# Mutating a nanobody against Gar1

The target is the H/ACA RNA-protein complex protein Gar1 from Candidatus Helarchaeota archaeon.

Target sequence: MRRINKVLHVSNQKHLIVRVAPNQINVLKIGQTVVTENLTKLGRIFDIFGPVNHPFVSIKLNPDIMGAENLVGEMIYSFEEKKSKKRKRNS

Starting nanobody, numbered sequentially along the chain: QVQLQESGGGLVQAGGSLRLSCAASGSISGIDAMGWYRQAPGKLRELVAAINNDGETMYADSVKGRFTISRDNAKNTVYLQMNSLKAEDTAVYYCNARKLRGVTSDGYWGQGTQVTVSS

Predicted complex (target, then binder):
């Protein structure tokens, strides 16, 4: 996983908005899973946008995430899941 | 109210191995995740590895394939097996336990254990 940054705010469409450094753009990719430090899956990177020297990332939250406003100021991480990692019977 | 006691730090040559242990005590029944962070001088504390109650694990890219986090639920102890150590792994390593509060969590920290990797 890679550190993204602390959540800046929650948009009206329930996206997390995060400022990122310009050197993070090449390693963050649309569709990467976003997690908390507890391995709570929040959603996926939806867009990377803004000026080249002041970029932002948006994360589309999963529909079951409640209390998204409480994530403001919390550190979030990108997690690139390898294929065939899931085990359906492992519960 | 959760106490964490770390052990296993020390001085090791590059390419060597260490195993860190962290025993949790106190009000441990609500712990949802445990992990290891590290902080080198002049750097921010960074997440190294985490494990949740389902046994799912997460590793920093810089340690993936070299470090393994595991948990012994009977002993309420988390381990970090550190192999193929490099000079850049030199840091104070902190054990962390978290209790979920919705999408956030309350965190509890150990005092840290020094790991020094010599060349």
């Amino acid at each position: 996983m890679r550190r993204i940054n602390k959540v800046l705010h929650v948009s009206n469409q329930k996206h997390l908005i995060v400022r990122v450094a310009p050197n993070q753009i090449n390693v963050l990719k649309i569709g990467q899973t976003v997690v908390t430090e507890n391995l709570t899956k929040l959603g996926r990177i939806f867009d990377i946008f803004g000026p080249v020297n002041h970029p932002f990332v948006s994360i589309k939250l999963n529909p079951d995430i409640m209390g998204a406003e409480n994530l403001v100021g919390e550190m979030i991480y990108s997690f690139e899941e390898k294929k065939s990692k899931k085990r359906k019977r492992n519960s | 109210q959760v106490q964490l006691q770390e052990s296993g730090g020390g001085l090791v040559q590059a390419g060597g191995s260490l195993r860190l242990s962290c025993a949790a005590s106190g009000s441990i029944s609500g712990i949802d995740a445990m992990g290891w962070y590290r902080q080198a001088p002049g750097k921010l504390r960074e997440l190294v590895a985490a494990i949740n109650n389902d046994g799912e694990t997460m590793y920093a890219d810089s340690v993936k394939g070299r470090f393994t986090i595991s948990r012994d639920n009977a002993k309420n102890t988390v381990y970090l097996q550190m192999n193929s150590l490099k000079a850049e792994d030199t840091a104070v390593y902190y054990c962390n336990a978290r209790k979920l509060r919705g999408v956030t969590s309350d965190g509890y920290w150990g005092q840290g254990t020094q790991v020094t990797v010599s060349s």

All structures and effects described here are a model's predictions, unverified by measurement.

## Leu100Val and Ser105Gly

Q: If the starting nanobody acquires Leu100Val and Ser105Gly in CDR3, which way does predicted binding move?

A: Downward, most likely. The binder's Leu100 packs against target loop residue Asn38, and its Ser105 hydrogen-bonds to the same residue. Valine has less reach and glycine has no hydroxyl, so both contacts may suffer. The mutant cannot be placed reliably.

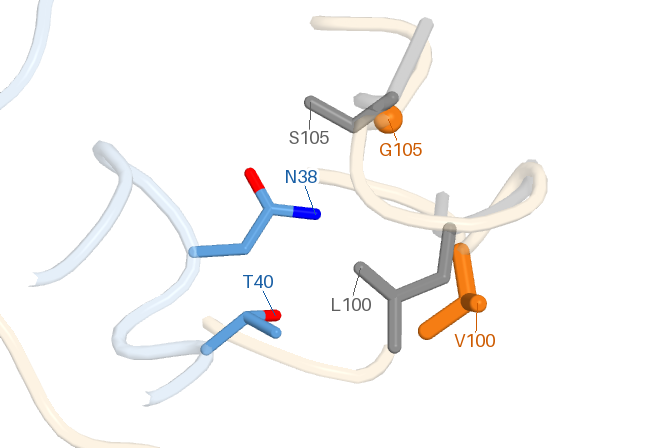
Leu100Val and Ser105Gly near target Asn38 and Thr40, with old side chains gray, new ones orange and target residues blue. These views use one predicted model apiece and draw its polar contacts as dashes; only those that persist from model to model count as bonds in the text.

## Ile51Leu, Tyr59Phe and Arg98Leu

Q: Do Ile51Leu and Tyr59Phe in CDR2, with Arg98Leu in CDR3, strengthen the predicted hold?

A: No, modelled binding gets much weaker. The binder's Arg98 forms a salt bridge with target Glu37 and lies against Asn38. Uncharged leucine cannot make that bridge, a plausible reason why no dependable pose emerges. The other mutations are conservative, and binder Ile51 only grazes target Leu39.

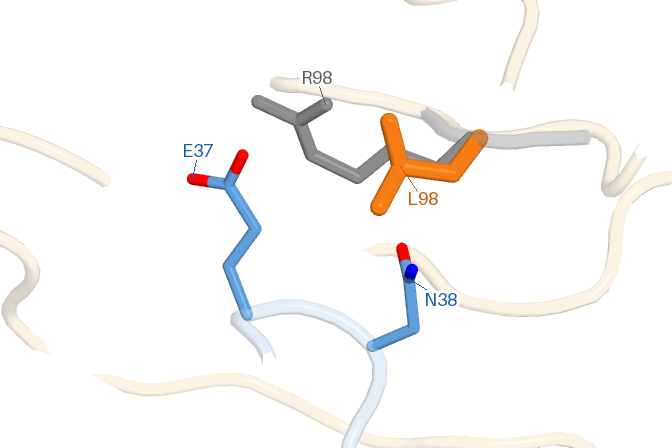
Arg98Leu near target Glu37 and Asn38, overlaid on the parent's pose.

## Ala50Lys, Tyr59Arg and Arg98Leu

Q: Is a mutant with Ala50Lys, Tyr59Arg and Arg98Leu expected to keep, gain or lose binding?

A: It likely loses a great deal, and its position is uncertain. Again the bridge to target Glu37 is impossible. The binder's Ala50, in CDR2, sits at the edge of Glu37 and target Leu39, but a lysine there does not appear to compensate, and may crowd the site.

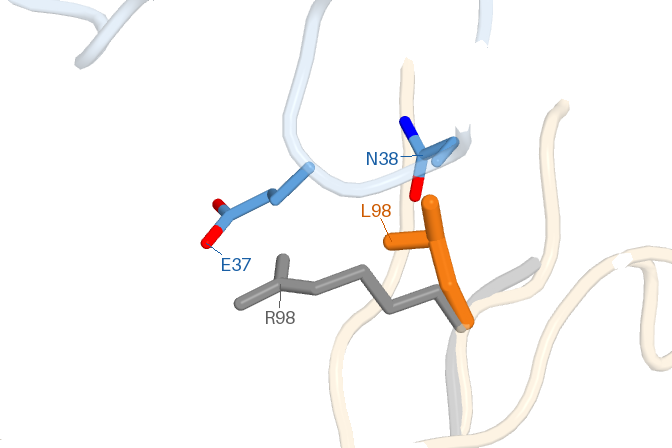
Arg98Leu beside target Glu37 and Asn38, superimposed on the parent's pose.

## Asn52Asp and Tyr59Lys

Q: Suppose CDR2 acquires Asn52Asp and Tyr59Lys: where does predicted binding go?

A: Sharply downward, with no convincing pose. The binder's Asn52 rests on target Leu39, and aspartate would put a charge against that hydrophobic side chain. Binder Tyr59 meets target Met1 through a backbone hydrogen bond, which lysine could also make, so the aspartate seems the likelier problem.

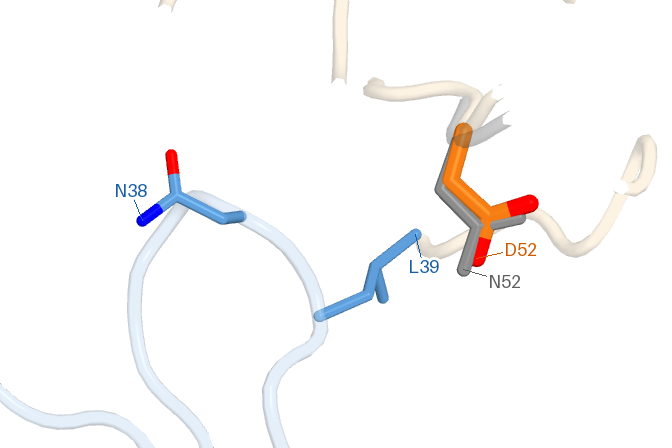
Asn52Asp near target Asn38 and Leu39, overlaid on the parent's pose.

## Asn52Leu and Thr57Val

Q: Do Asn52Leu and Thr57Val, both in CDR2, tighten the modelled grip?

A: No, it is predicted to weaken greatly, and the docking becomes uncertain. Hydrophobic replacements look reasonable, since binder Asn52 touches target Leu39 and binder Thr57 brushes Leu39 and Phe79. The contacts do not explain the loss, though the polar groups may help shape the binder's loop.

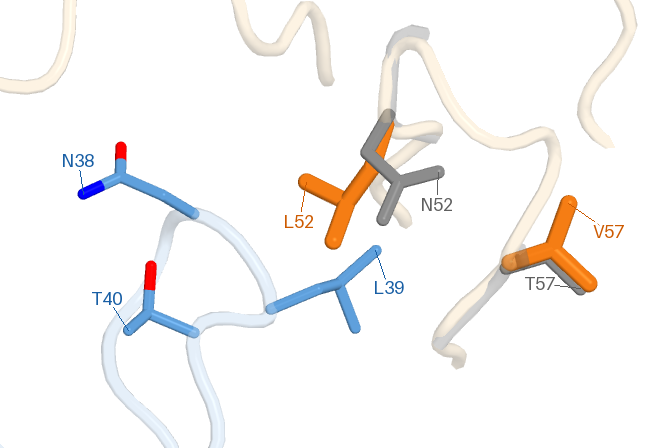
Asn52Leu and Thr57Val near target Asn38, Leu39 and Thr40, shown in the parent's pose.

## Tyr59Trp and Leu100Thr

Q: Should we expect Tyr59Trp with Leu100Thr to keep, gain or lose binding?

A: It is likely to lose binding, and no trustworthy pose is found. Tryptophan adds bulk at a binder position that meets target Met1 through its backbone. Threonine is shorter and more polar than the binder's Leu100, and may cover target Asn38 less well.

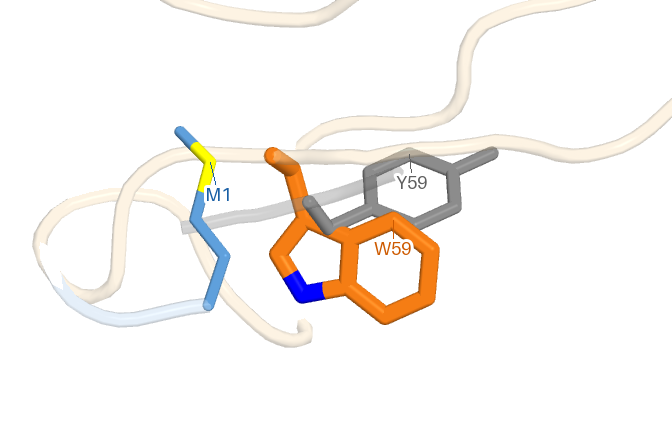
Tyr59Trp beside target Met1.

## Thr57Ile and Arg98Val

Q: If the parent sequence takes Thr57Ile and Arg98Val, which way does computed binding move?

A: Far downward, most likely, with the placement unresolved. The binder's Thr57 has only marginal contact with the target. Valine at binder position 98, like leucine, offers no partner for target Glu37, which again suggests that the salt bridge matters.

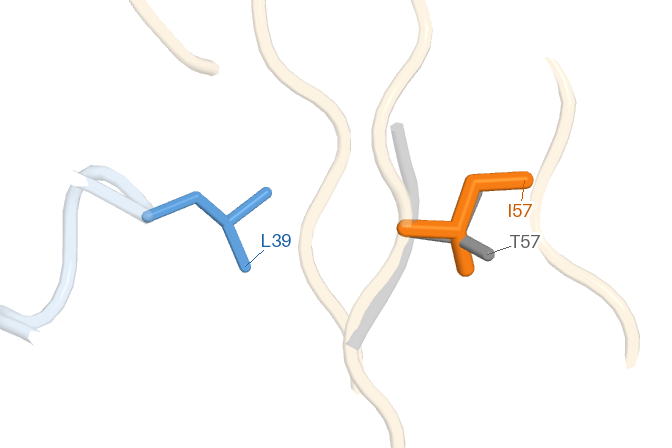
Thr57Ile near target Leu39, overlaid on the parent's pose.

## Glu56Phe, Tyr59Lys and Val103Ile

Q: Do Glu56Phe and Tyr59Lys in CDR2, with Val103Ile in CDR3, strengthen the predicted hold?

A: Yes, modelled binding strengthens, and this mutant becomes the parent sequence. The binder's Glu56 hardly reaches the target, whereas Phe56 settles against target Leu39, Lys41 and Phe79. Binder Ile103 keeps valine's contacts with target Ile65 and Leu71 and adds Leu42. Better hydrophobic coverage at either site could explain the gain.

The binder's Lys59 retains the backbone bond to target Met1, so lysine is tolerated here. Elsewhere, binder Asp32 gains a hydrogen bond to target Asn38 and binder Ala50 closes on Leu39, while binder Ala60 leaves Met1.

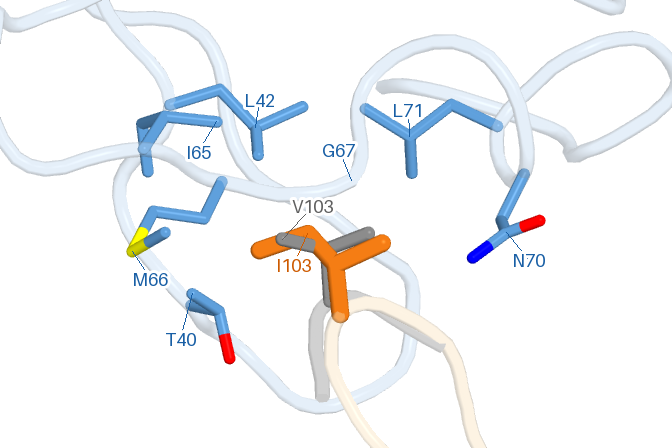
Val103Ile among target residues including Leu42, Ile65 and Leu71.

## Asn52Tyr, Phe56Met and Ile103Gly

Q: Is the mutant with Asn52Tyr, Phe56Met and Ile103Gly expected to keep, gain or lose binding?

A: It likely loses binding, and the pose shifts. The binder's Tyr52 hydrogen-bonds to the backbone of target Leu39, and binder Asp54 gains a salt bridge to target Lys41. But binder Met56 trades Leu39 for target Glu81, Gly103 gives up isoleucine's hydrophobic packing, and binder Asp32 and Ala33 lose target Asn38. The new polar contacts apparently cannot cover these losses.

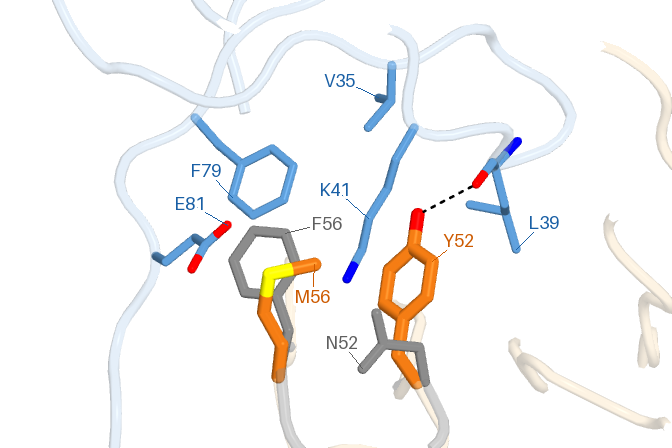
Asn52Tyr and Phe56Met near target Leu39, Lys41, Phe79 and Glu81, with the parent overlaid on the new pose.

## Ala50Gly and Gly107Ala

Q: Imagine the parent sequence acquires Ala50Gly in CDR2 and Gly107Ala in CDR3: where does predicted binding go?

A: Upward, most likely, and both mutations carry forward. The binder's Gly50 touches target Leu39 less than alanine does, and binder position 107 has no lasting target contact before or after, so the benefit is probably indirect.

Binder Asn52 now hydrogen-bonds to the Leu39 backbone, and binder Ala60 and Leu100 regain target Met1 and Asn38 respectively, although binder Asp32 loses its bond. Removing a methyl may let CDR2 settle, or adding one may steady CDR3.

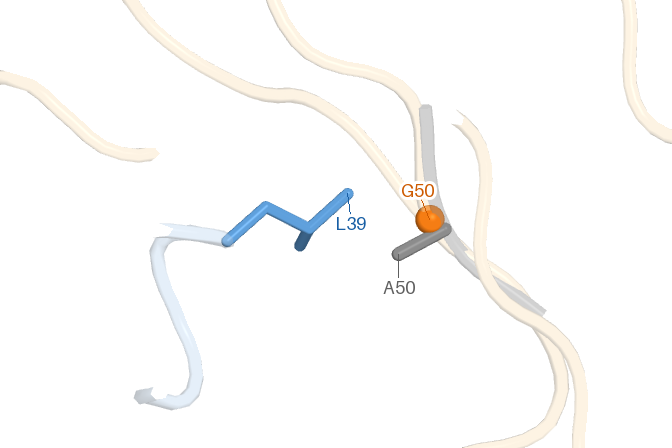
Ala50Gly beside target Leu39.

## Asp32Asn and Lys59Ala

Q: Do Asp32Asn in CDR1 and Lys59Ala in CDR2 improve the computed hold?

A: Yes, predicted binding strengthens, giving a new parent sequence. The binder's Asp32 has no stable contact, while Asn32 hydrogen-bonds to the backbone of target Asn38. An amide can donate a hydrogen bond where a carboxylate cannot, which may be the advantage. Binder Ala59 keeps the backbone bond to target Met1 without a long side chain.

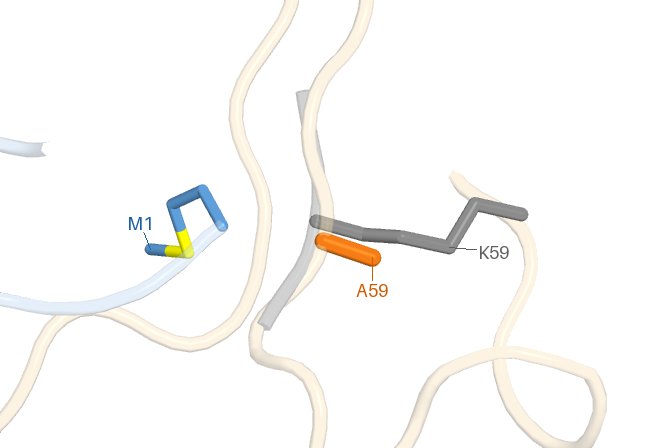
Lys59Ala beside target Met1.

## Phe56Leu and Ile103Met

Q: Are Phe56Leu and Ile103Met together predicted to keep, gain or lose binding?

A: They likely lose a lot. In the parent sequence, binder Phe56 now spans target Val35, Leu39, Lys41 and Phe79, but leucine retains only Lys41. Binder Met103 holds target Ile65 and Leu71 yet misses Leu42. Packing also lapses at target Met1, Arg2 and Asn70. Both replacements are hydrophobic, so shape seems to matter too.

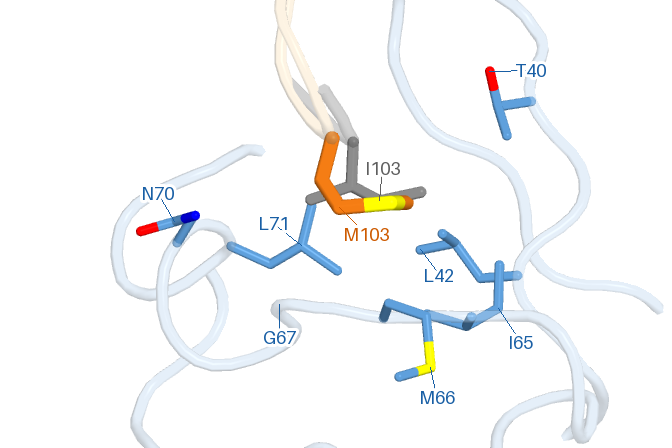
Ile103Met near target Leu42, Ile65 and Leu71.

## Gly50Leu, Phe56Tyr and Leu100Phe

Q: If the parent sequence acquires Gly50Leu, Phe56Tyr and Leu100Phe, which way does modelled binding move?

A: Downward, most likely. The binder's Leu50 adds packing against target Glu37 and Leu39, and its Phe100 still covers target Asn38. However, binder Tyr56 only skims Leu39, binder Met58 leaves target Val35, and binder Asn32 and Asn52 lose their bonds to the target backbone. Bulk at position 50 may prop the surfaces apart, or tyrosine's hydroxyl may fit poorly.

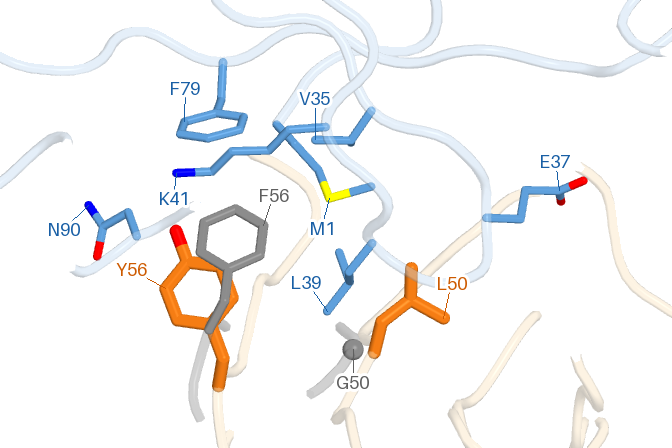
Gly50Leu and Phe56Tyr near target Val35, Glu37, Leu39, Lys41 and Phe79.

## Asn32Ser and Asn52Ile

Q: Do Asn32Ser and Asn52Ile strengthen the predicted grip?

A: No, computed binding falls steeply, leaving no reliable pose. These two binder asparagines hydrogen-bond to the backbone of target Asn38 and Leu39, respectively. Serine may be too short to reach, and isoleucine has no polar side-chain group to offer.

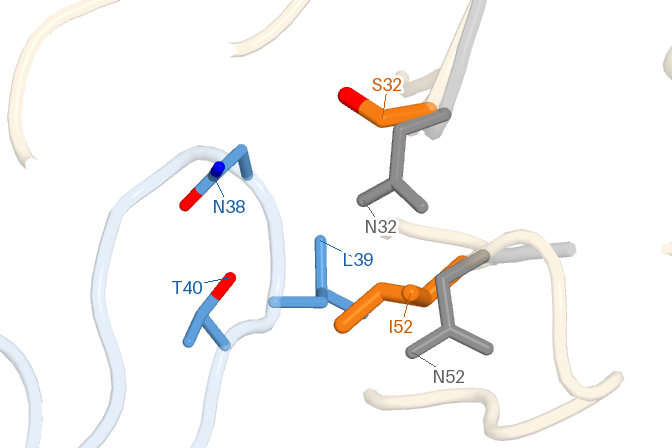
Asn32Ser and Asn52Ile near target Asn38, Leu39 and Thr40, overlaid on the parent's pose.

## Gly50Tyr and Thr104Pro

Q: Would you expect Gly50Tyr with Thr104Pro to keep, gain or lose binding?

A: A large loss is likely, and the model cannot settle on a placement. Tyrosine may overfill the space between binder Gly50 and target Leu39. The binder's Thr104, in CDR3, lies against target Asn70 and Glu74, and proline could bend that loop away.

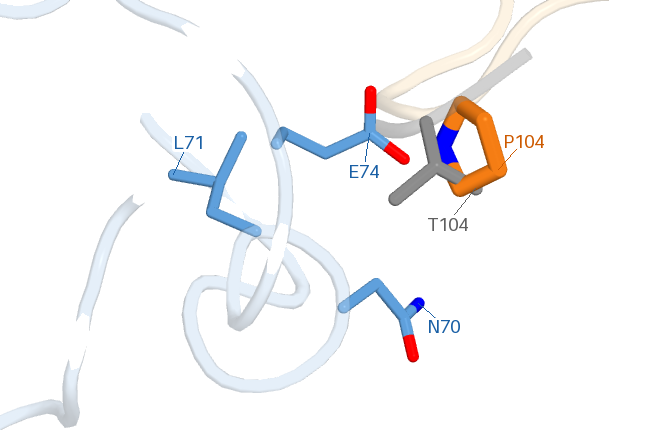
Thr104Pro near target Asn70, Leu71 and Glu74.

## Ala59Tyr, Arg98Leu and Thr104Arg

Q: Suppose the parent sequence takes Ala59Tyr, Arg98Leu and Thr104Arg: where does predicted binding go?

A: Steeply downward, with the pose in doubt. Tyrosine restores the binder's original residue at position 59. Binder Arg104 could in principle pair with target Glu74, but nothing suggests that it makes up for removing the salt bridge from binder Arg98 to target Glu37.

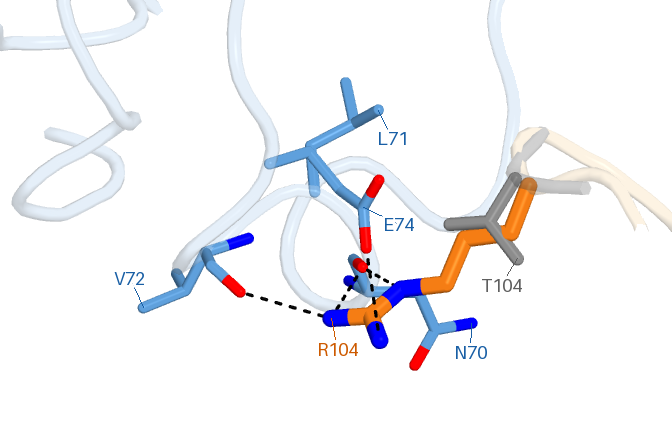
Thr104Arg near target Asn70, Leu71 and Glu74.

## Phe56Ile and Leu100Phe

Q: Do Phe56Ile and Leu100Phe strengthen the modelled hold?

A: No, predicted binding becomes far weaker. The binder's Phe100 preserves contact with target Asn38, but its Ile56 merely brushes target Leu39, abandoning the broad patch that phenylalanine covers. Binder Asn32 loses its hydrogen bond, and binder Ala60 leaves target Met1. The missing ring at position 56 is the likelier cause.

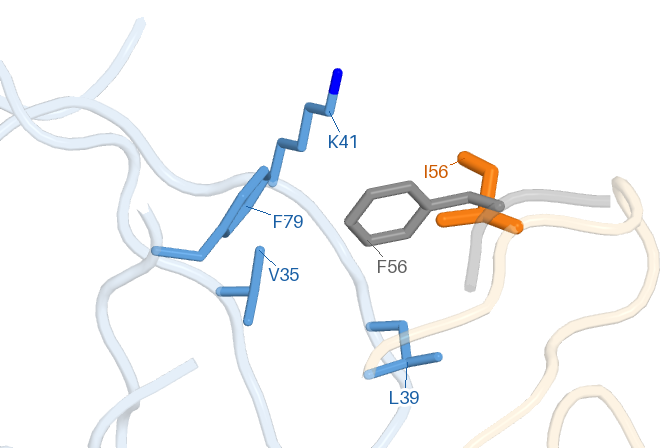
Phe56Ile near target Val35, Leu39, Lys41 and Phe79.

## Arg98Gly and Ile103Val

Q: Is the mutant with Arg98Gly and Ile103Val expected to keep, gain or lose binding?

A: It likely loses heavily. The binder's Gly98 forfeits the salt bridge to target Glu37, and framework residue Tyr37 of the binder also loses its hydrogen bond to that glutamate. Binder Val103 retains only target Leu71, while binder Phe56 and Ala60 slip off target Leu39 and Met1. The loosening appears to spread beyond the mutated sites.

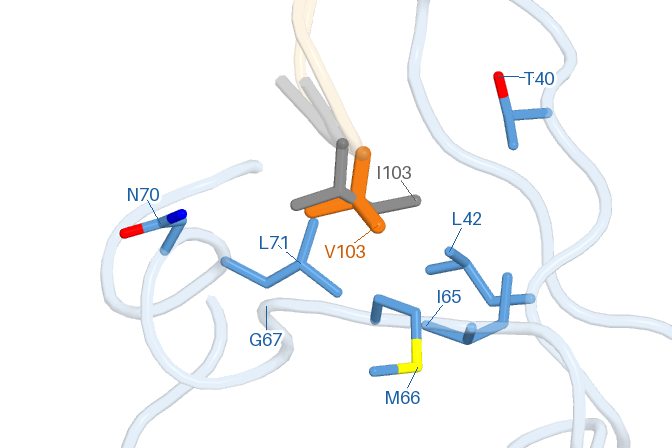
Ile103Val near target Leu42, Ile65 and Leu71.

## The final design

The best design carries Asp32Asn, Ala50Gly, Glu56Phe, Tyr59Ala, Val103Ile and Gly107Ala. It is predicted to bind far better than the starting nanobody, with a confidently modelled interface.

Final sequence: QVQLQESGGGLVQAGGSLRLSCAASGSISGINAMGWYRQAPGKLRELVAGINNDGFTMAADSVKGRFTISRDNAKNTVYLQMNSLKAEDTAVYYCNARKLRGITSDAYWGQGTQVTVSS

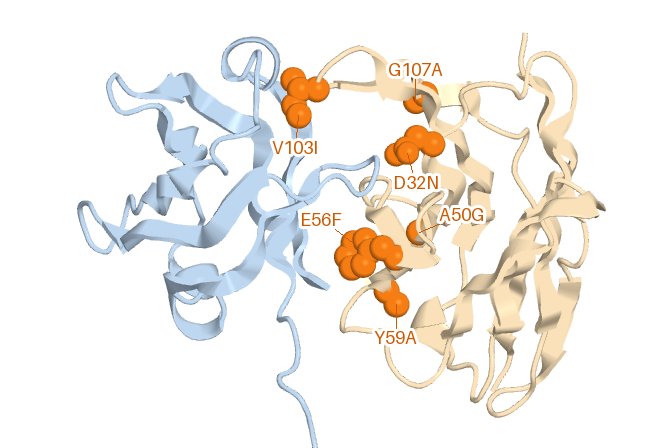
The final complex, with the target pale blue, the binder pale orange and side chains that differ from the start as orange spheres.

## What Gar1 wants from a binder

Every mutant combines mutations, so individual preferences are inferred. The predictions favor polar partners for the target loop from Glu37 to Leu39: binder Arg98 and Tyr37 for Glu37, and asparagines at binder positions 32 and 52 for the loop's backbone. Binder Ala33, Leu100 and Ser105 pack around target Asn38.

They also favor well-fitted hydrophobic side chains on either side. Binder Phe56 and Met58 cover target Val35, Leu39 and Phe79, while binder Ile103 meets target Leu42, Ile65 and Leu71, with Thr104 alongside. At the target's N-terminus, binder positions 59 and 61 bond through their backbones to Met1, so alanine suffices at 59, and binder Asp61 forms a salt bridge with target Arg2.

The predictions argue against removing the binder's Arg98, replacing its Asn52, adding bulk at position 50, or exchanging Phe56 and Ile103 even for similar hydrophobic residues.